# Interface chemistry of a minibinder against ribonuclease VapC

The starting design was a 76-residue minibinder that laid two helices against the ribonuclease VapC from Actinomycetes. All structures and outcomes here came from computing and comparing predicted complexes, and none was measured.

Target sequence: MIYLDSSALLKLLHTEQDSDALENWLPLDVDWLSSELAWTEVLRATRRIDEDWLPEAMNLLRMLDLIPVTRPVLERAALIAAPVLRSPDAIHLATAELVRHGLTAFVSYDDRLDSAARAAGHPTFRPRDPSG

Starting sequence: MDEDEEEILEERIAQRIEQIRELIEDLDQVIERAAAKAESGDDSDRTGYRYRRLIRLMIAQLIRLMTQLVELLEQA

In silico complex, binder last:
């Protein structure tokens, strides 16, 4: 299983730096997971970037297993040792903890979330386009 | 395999078939929207790249679901 936060999902939806690197790296024969919070984050970001792309954003989100934001997830997120994380990022990290033993990758392009996931012992990946 | 295990396996097979059917419908809709944008003159390189990437990801997911279905059928 691999976990993709909203920043990674947005790279797959829109042409950004590292979008090709992410697609080329992406394991295609495993479950793709995120939080149900990603539904809100990705659709709100898509409205800002290109509102006409909303149906396509929904199609991407439907391909993932979205883990519910339950009270236990919220309680765990509140106690995450990295207090500089904003609540959405803390929810992503708490959600990934539920499936830690099955995760082969945690993917985020947000520096603070990527660093916190690595510090928590997740196998973090952040594919980048080649320089030059 | 007992009757409970067989019933669970049949339910998993049916669920996978429904997921595949839904993804094919979604893919058809994406292809129709891509064609409509090309016809309306929305021909930016970024629009074309985004559709091709999404379609590649959907096809990969379809292949994954089909592989899972074959594995389930081999257990039946």
């Amino acid at each position: 299983m691999i976990y993709l936060d909203s920043s990674a999902l947005l790279k797959l939806l829109h042409t950004e730096q590292d979008s090709d690197a992410l697609e080329n790296w992406l394991p295609l024969d495993v479950d793709w997971l995120s939080s149900e919070l990603a539904w809100t984050e990705v659709l709100r970001a898509t409205r800002r970037i290109d509102e006409d792309w909303l149906p396509e954003a929904m199609n991407l989100l439907r391909m993932l297993d979205l883990i519910p934001v339950t009270r236990p997830v919220l309680e765990r997120a509140a106690l995450i040792a990295a207090p500089v994380l904003r609540s959405p990022d803390a929810i992503h990290l708490a959600t990934a903890e539920l499936v830690r033993h099955g995760l082969t990758a945690f993917v985020s392009y947000d520096d603070r979330l990527d660093s916190a996931a690595r510090a928590a012992g997740h196998p973090t990946f952040r594919p980048r386009d080649p320089s030059g | 395999m007992d009757e409970d295990e067989e019933e669970i396996l049949e339910e998993r097979i049916a669920q996978r078939i429904e997921q595949i059917r839904e993804l094919i419908e979604d893919l058809d809709q994406v292809i129709e929207r891509a064609a409509a944008k090309a016809e309306s003159g929305d021909d930016s390189d970024r629009t074309g790249y985004r559709y091709r990437r999404l379609i590649r990801l959907m096809i990969a997911q379809l292949i994954r679901l089909m592989t899972q279905l074959v594995e389930l059928l081999e257990q039946a």

Helix 2 supplied most of the interface. Its R50, R53, R56 and R64 paired with acidic target residues, while its L57, M58 and A60 covered a hydrophobic patch formed by target L12, L28, W32 and M63. Helix 1 added salt bridges through D26, R33 and K37. Each trial was built on, and compared with, the best design so far, called the template.

## The charged contacts along helix 2

In trial 1, with R46I/R50K/L54I in place, the binder was predicted to bind about as well as before. Lysine preserved the salt bridge to target D50 but not the hydrogen bond to H14, and binder I54 lay against target W53 and L60 instead of E56. Losses and gains may have balanced, and the template stayed as it was.

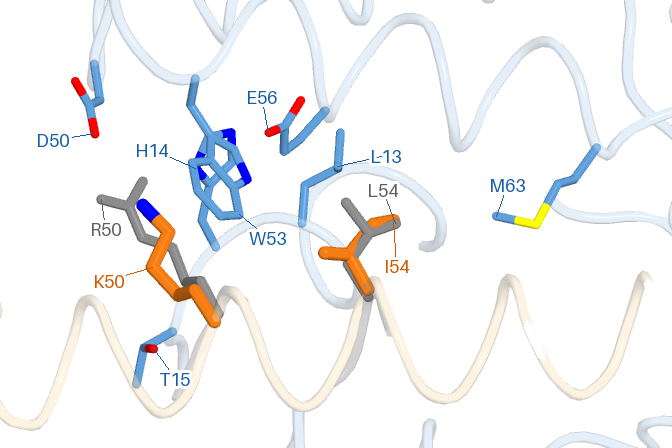
R50K and L54I, with old side chains in gray, new ones in orange, and target residues including H14, D50 and W53 in blue. These views use one predicted model apiece and draw its polar contacts as dashes; a bond that most other predictions lack is treated as absent in the text.

In trial 2, R53L was expected to lower affinity greatly. Arginine had formed salt bridges with target D20 and E23 while resting against L12 and S19. Leucine still touched target L12 and E23 but could pair with neither carboxylate, suggesting that nonpolar contact alone served this acidic site poorly.

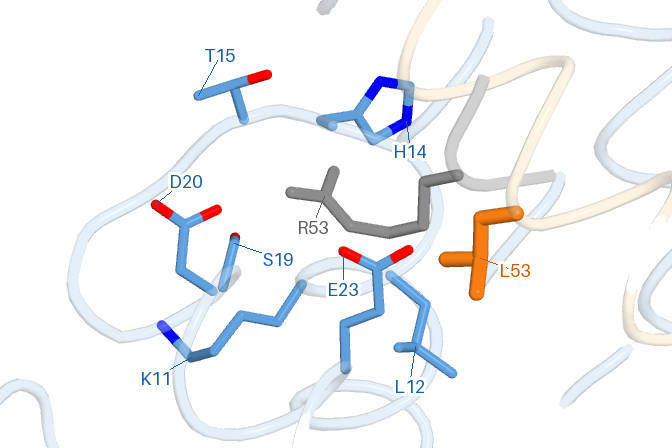
R53L beside target L12, S19, D20 and E23.

With R46G/L57T/R64L in trial 3, modelled binding was far weaker than for the template. The shorter T57 kept target W32 but lost L12, and binder L64 gave up the salt bridge to target D31. Glycine at 46 removed only a marginal contact, though it may also have loosened the helix. The contributions could not be separated.

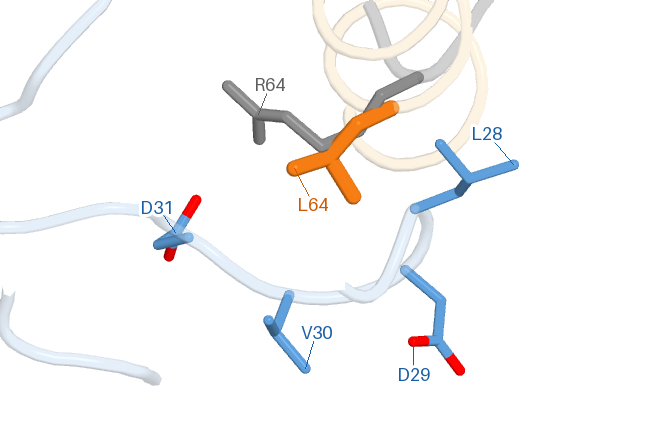
R64L beside target D29, V30 and D31.

Trial 4 tested R64Y, and the computed verdict was beneficial. Tyrosine replaced the salt bridge to target D31 with hydrogen bonds to that residue's side chain and backbone, and lay along D29, V30 and D31. A ring bearing a hydroxyl apparently fitted this loop better than a flexible positive side chain. The variant became the template.

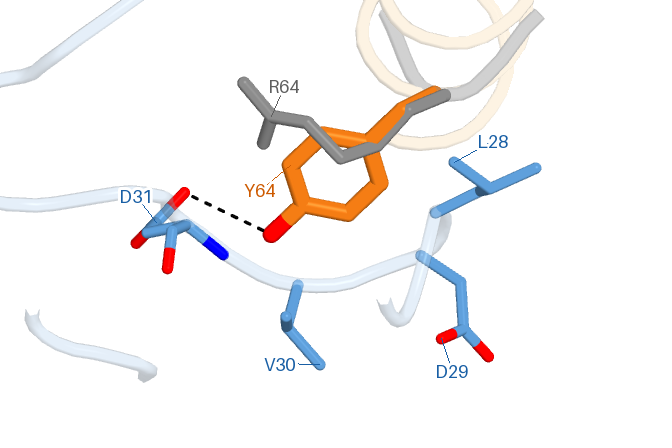
R64Y with target residues L28 to D31.

## Helix 1 and the target loop around D31

Trial 5 changed the binder by R16K, with no net effect on predicted binding. Neither side chain made lasting contact with the target from this helix 1 position, and the charge was conserved. The change was not kept.

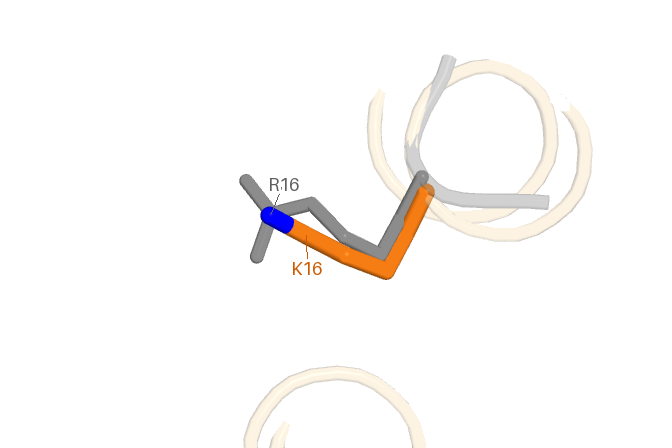
R16K, with no target residue near enough to be drawn.

In trial 6, the sequence containing V30H/R33Y/R53Y was predicted to bind far more loosely. The template's R33 had paired with target E56, and its R53 with target D20 and E23. The variant could not be placed reliably on the target, so its contacts were unknown. Losing R53 was a plausible cause, given trial 2, but was not isolated here.

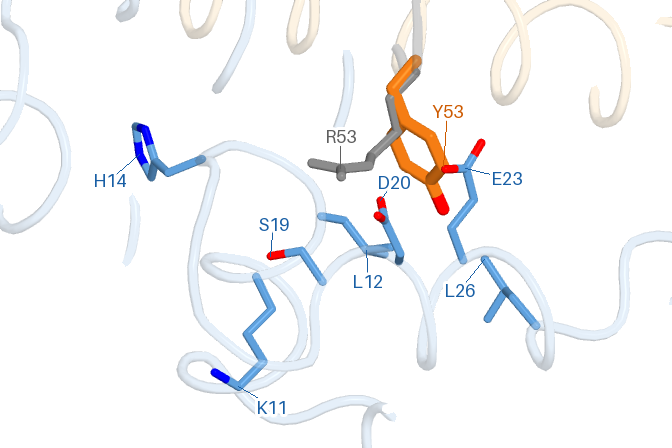
R53Y near target L12, D20 and E23, with the variant laid onto the earlier design's pose.

Carrying Y64D, the binder of trial 7 was expected to bind less well. Aspartate only grazed target L28 and D29, and the tyrosine's packing and hydrogen bonds disappeared. It was probably too short to cover the loop, and its charge may have been repelled by target D29 and D31.

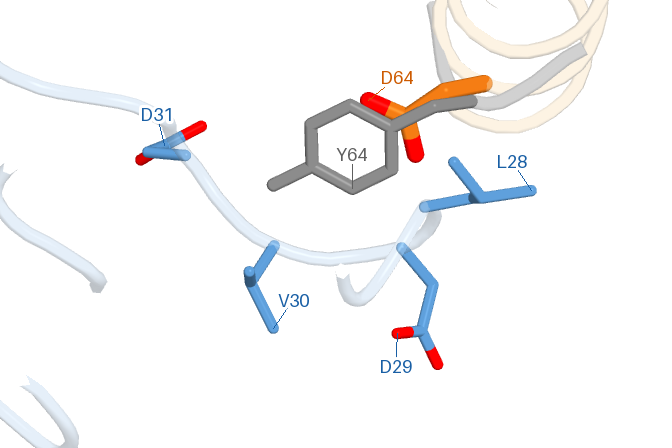
Y64D beside target L28, D29 and D31.

In trial 8, R33I/L54M/Y64W lowered the computed affinity. Isoleucine lost the salt bridge to target E56, and methionine kept the leucine's contact with target E56 but not L60. Tryptophan still hydrogen-bonded to the target loop, through D31 and the V30 backbone, but no longer packed against D31. Any of these differences could have contributed.

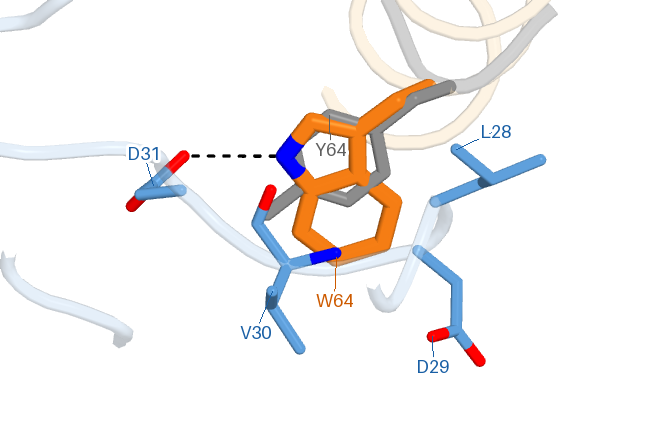
Y64W beside target D29, V30 and D31.

With D45E/A60I/Y64R in trial 9, predicted binding was weaker than for the template. Binder position 45 stayed out of contact, and I60 reached target W32 as well as L28. Arginine at 64 regained its salt bridge to target D31 at the cost of the tyrosine's hydrogen bonds. This reversal of trial 4 was the likeliest explanation.

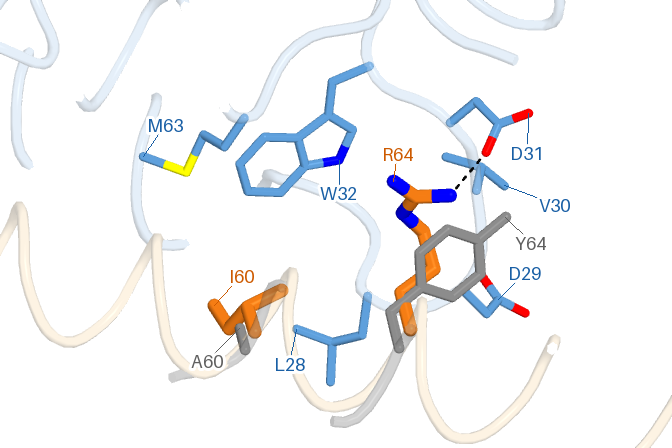
Y64R and A60I with target L28, D31 and W32.

## The surface around target T15 and D20

Trial 10 examined Y49H, which was computed to be inconsequential. Histidine retained the hydrogen bond that tyrosine had made to target D20, so the smaller polar ring appeared an adequate substitute. The template kept its tyrosine.

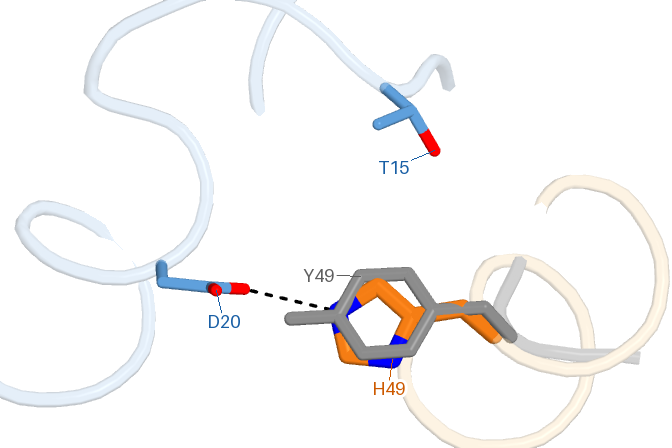
Y49H beside target T15 and D20.

Trial 11 introduced Y49R, and no net change in modelled binding followed. The hydrogen bond to target D20 was lost, and arginine found no stable partner despite its complementary charge. That bond therefore seemed dispensable, and a positive charge near an acid did not guarantee a salt bridge.

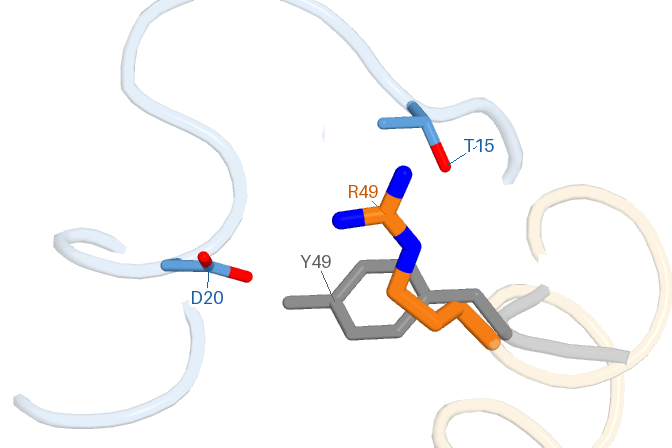
Y49R beside target T15 and D20.

The sequence containing D26E/R46F/R53K, in trial 12, was predicted to bind more loosely. Glutamate maintained the salt bridge to target R62, and phenylalanine the contact with target T15. Lysine, however, merely lay against target E23, without the arginine's salt bridges or its contacts with L12 and S19. Although not isolated, this suggested that position 53 needed arginine's reach and broad guanidinium group as well as its charge.

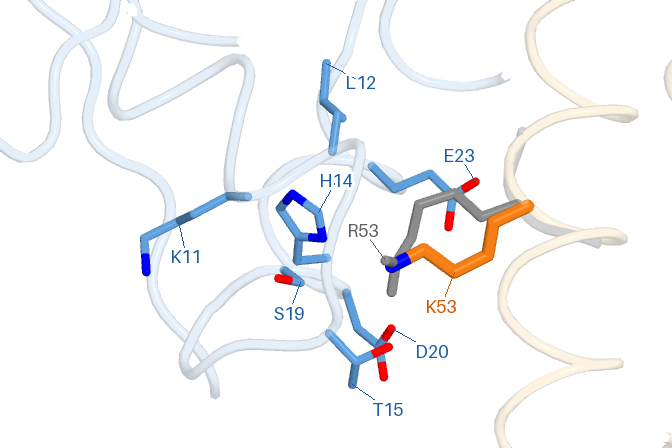
R53K among target L12, S19, D20 and E23.

## The hydrophobic patch and the polar rim

With D42R/R46D/Q61R in place, the binder of trial 13 was predicted to bind better. Its Q61 had rested on target M63, whereas R61 also lay against target W32 and hydrogen-bonded to the backbone at L28 and V30. From the binder's loop, R42 made a new salt bridge to target D52, while D46 replaced packing against target T15 with a hydrogen bond.

Elsewhere, binder R33, K37 and R53 gained polar contacts with target N59, E56 and the K11 backbone, respectively, and binder M58 lost target N59. Arginine is well suited to covering nonpolar surface while donating to backbone carbonyls, but no single change could be credited. All three were carried into the new template.

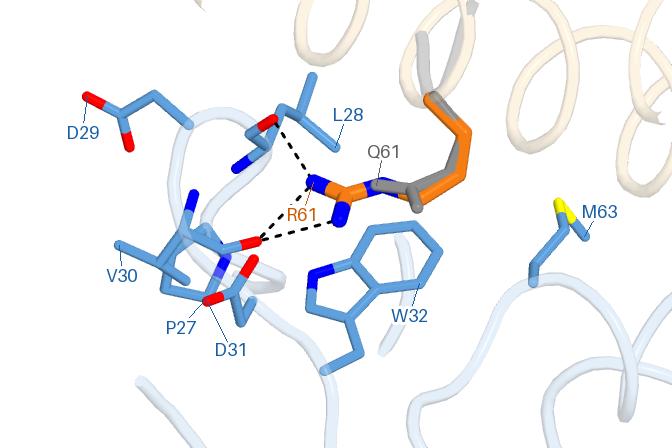
Q61R with target L28, V30, W32 and M63.

In trial 14, Q15R was not expected to alter affinity appreciably. Neither glutamine nor arginine engaged the target from this helix 1 position, so extra positive charge away from the interface seemed to offer little. The change was not retained.

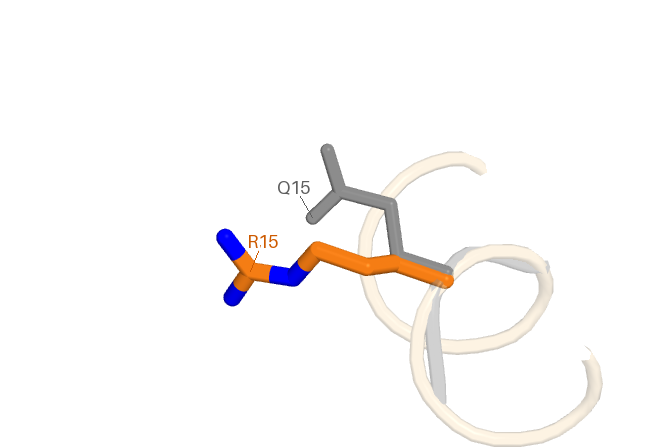
Q15R, with no target residue close enough to be shown.

With Q15R/V30A/R56H in trial 15, computed binding was much weaker than for the template. Binder V30 had packed against target N59, which alanine only brushed, and the hydrogen bond from binder R33 to N59 vanished. Histidine touched target E23 without the former salt bridge. Since Q15R alone had been neutral, the other changes, singly or together, were the likelier cause.

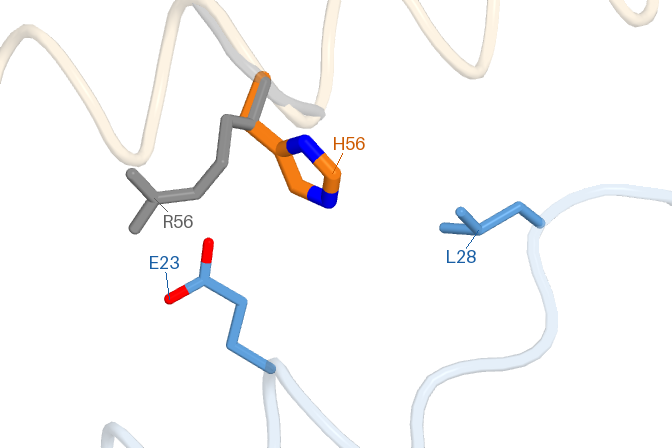
R56H near target E23 and L28.

Trial 16 assessed L23D/R53Q/L57Q, and the prediction was strongly detrimental. Aspartate lost the leucine's contact with target M63. Binder Q53 lacked the salt bridges to target D20 and E23 and the backbone hydrogen bonds to K11, L12 and H14. Binder Q57 only skimmed the patch where leucine had sat on target L12 and W32. Both polar and hydrophobic losses probably mattered.

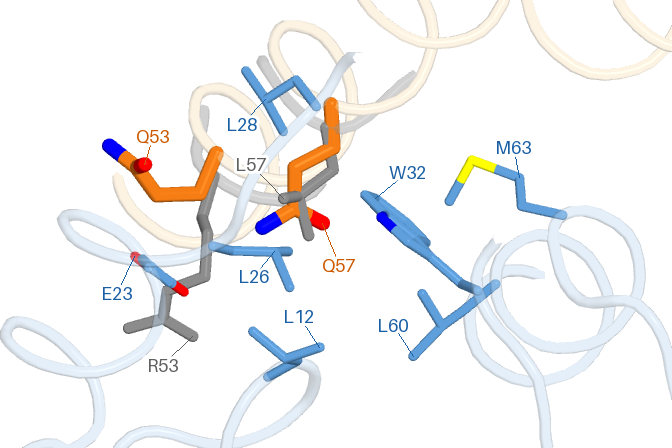
R53Q and L57Q with target L12, E23, W32 and M63.

Trial 17 altered the binder by A60G, with no net effect on expected binding. Removing the methyl group left only a glancing contact with target L28, and binder K37 lost its salt bridge to target E56. Neither interaction appeared essential, and alanine remained in the template.

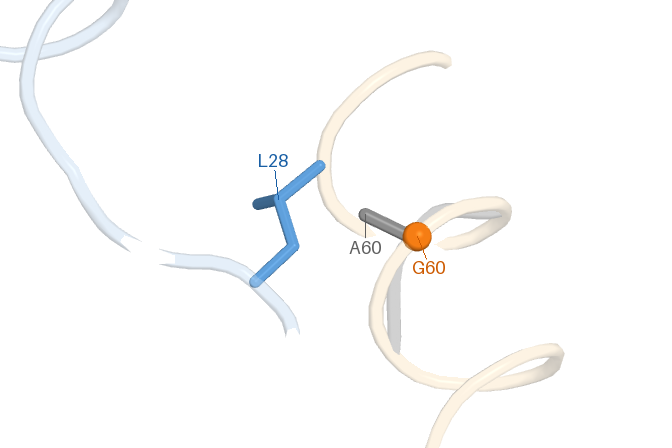
A60G beside target L28.

In trial 18, the sequence containing R56H alone was modelled to bind about as tightly as the template, which was retained. Histidine exchanged the salt bridge to target E23 for a hydrogen bond and packing, while binder R52 took up the charge pairing, perhaps in compensation. The large loss in trial 15 thus pointed to V30A or to the changes acting in combination.

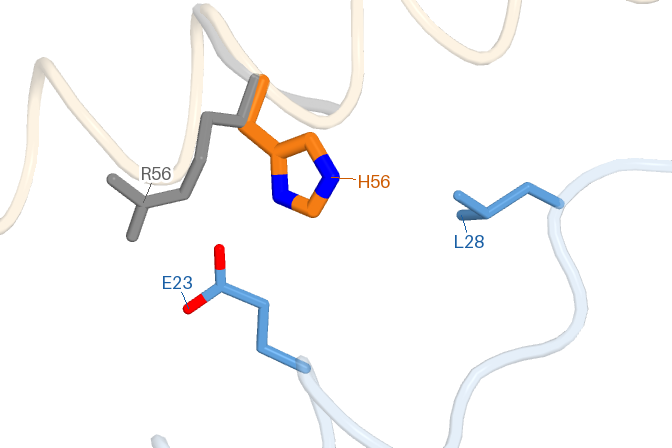
R56H with target E23 and L28.

With V30Y/L54H/Y64K in trial 19, the binder was predicted to bind far worse. Lysine formed a salt bridge to target D31 but lacked the tyrosine's hydrogen bonds and its contact with D29. Binder Y30 met target E56 instead of N59, and binder H54 touched both. Helix 1 also lost contacts with target P55, R62 and M63, possibly because the bulkier side chains displaced it. The cost could not be assigned to one change.

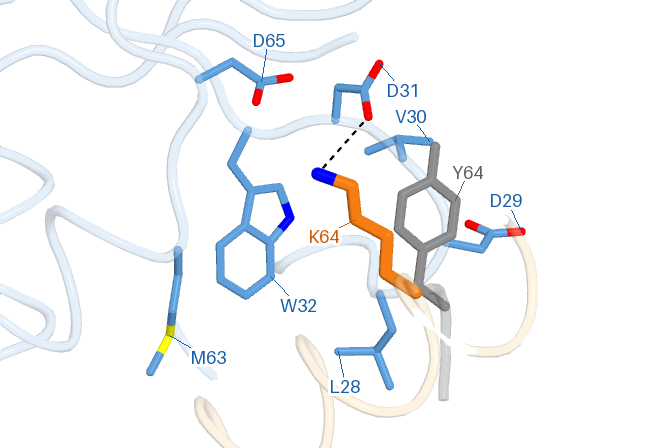
Y64K beside target D29, V30 and D31.

## What the target wants from a binder

The best design was that of trial 13, which carried D42R/R46D/Q61R/R64Y relative to the start. It was predicted to bind far better than the starting design, and its interface was modelled with confidence.

Final sequence: MDEDEEEILEERIAQRIEQIRELIEDLDQVIERAAAKAESGRDSDDTGYRYRRLIRLMIARLIYLMTQLVELLEQA

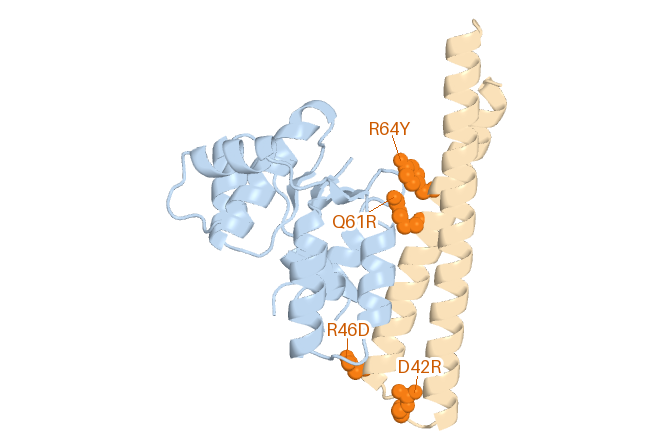
The final complex, with the target in pale blue, the binder in pale orange, and side chains that differ from the start as orange spheres.

The predictions favored a hydrophobic center surrounded by side chains able to bond with the target's acids and exposed backbone. The clearest evidence concerned binder position 53, where arginine engaged target D20, E23 and the nearby backbone, and position 64, where tyrosine covered the target loop from D29 to D31. Binder R42, D46 and R61 were favored as a set. Combined changes suggested, less firmly, keeping binder L57 against target L12 and W32, and binder V30 against target N59.

Binder positions 15, 16, 49, 56 and 60 tolerated the single changes tried, without predicted gain. The predictions argued against replacing R53, probably even with lysine, and against trading Y64 for a charged residue. More tentatively, they disfavored polar residues at binder position 57 and side chains either smaller or much bulkier than valine at position 30.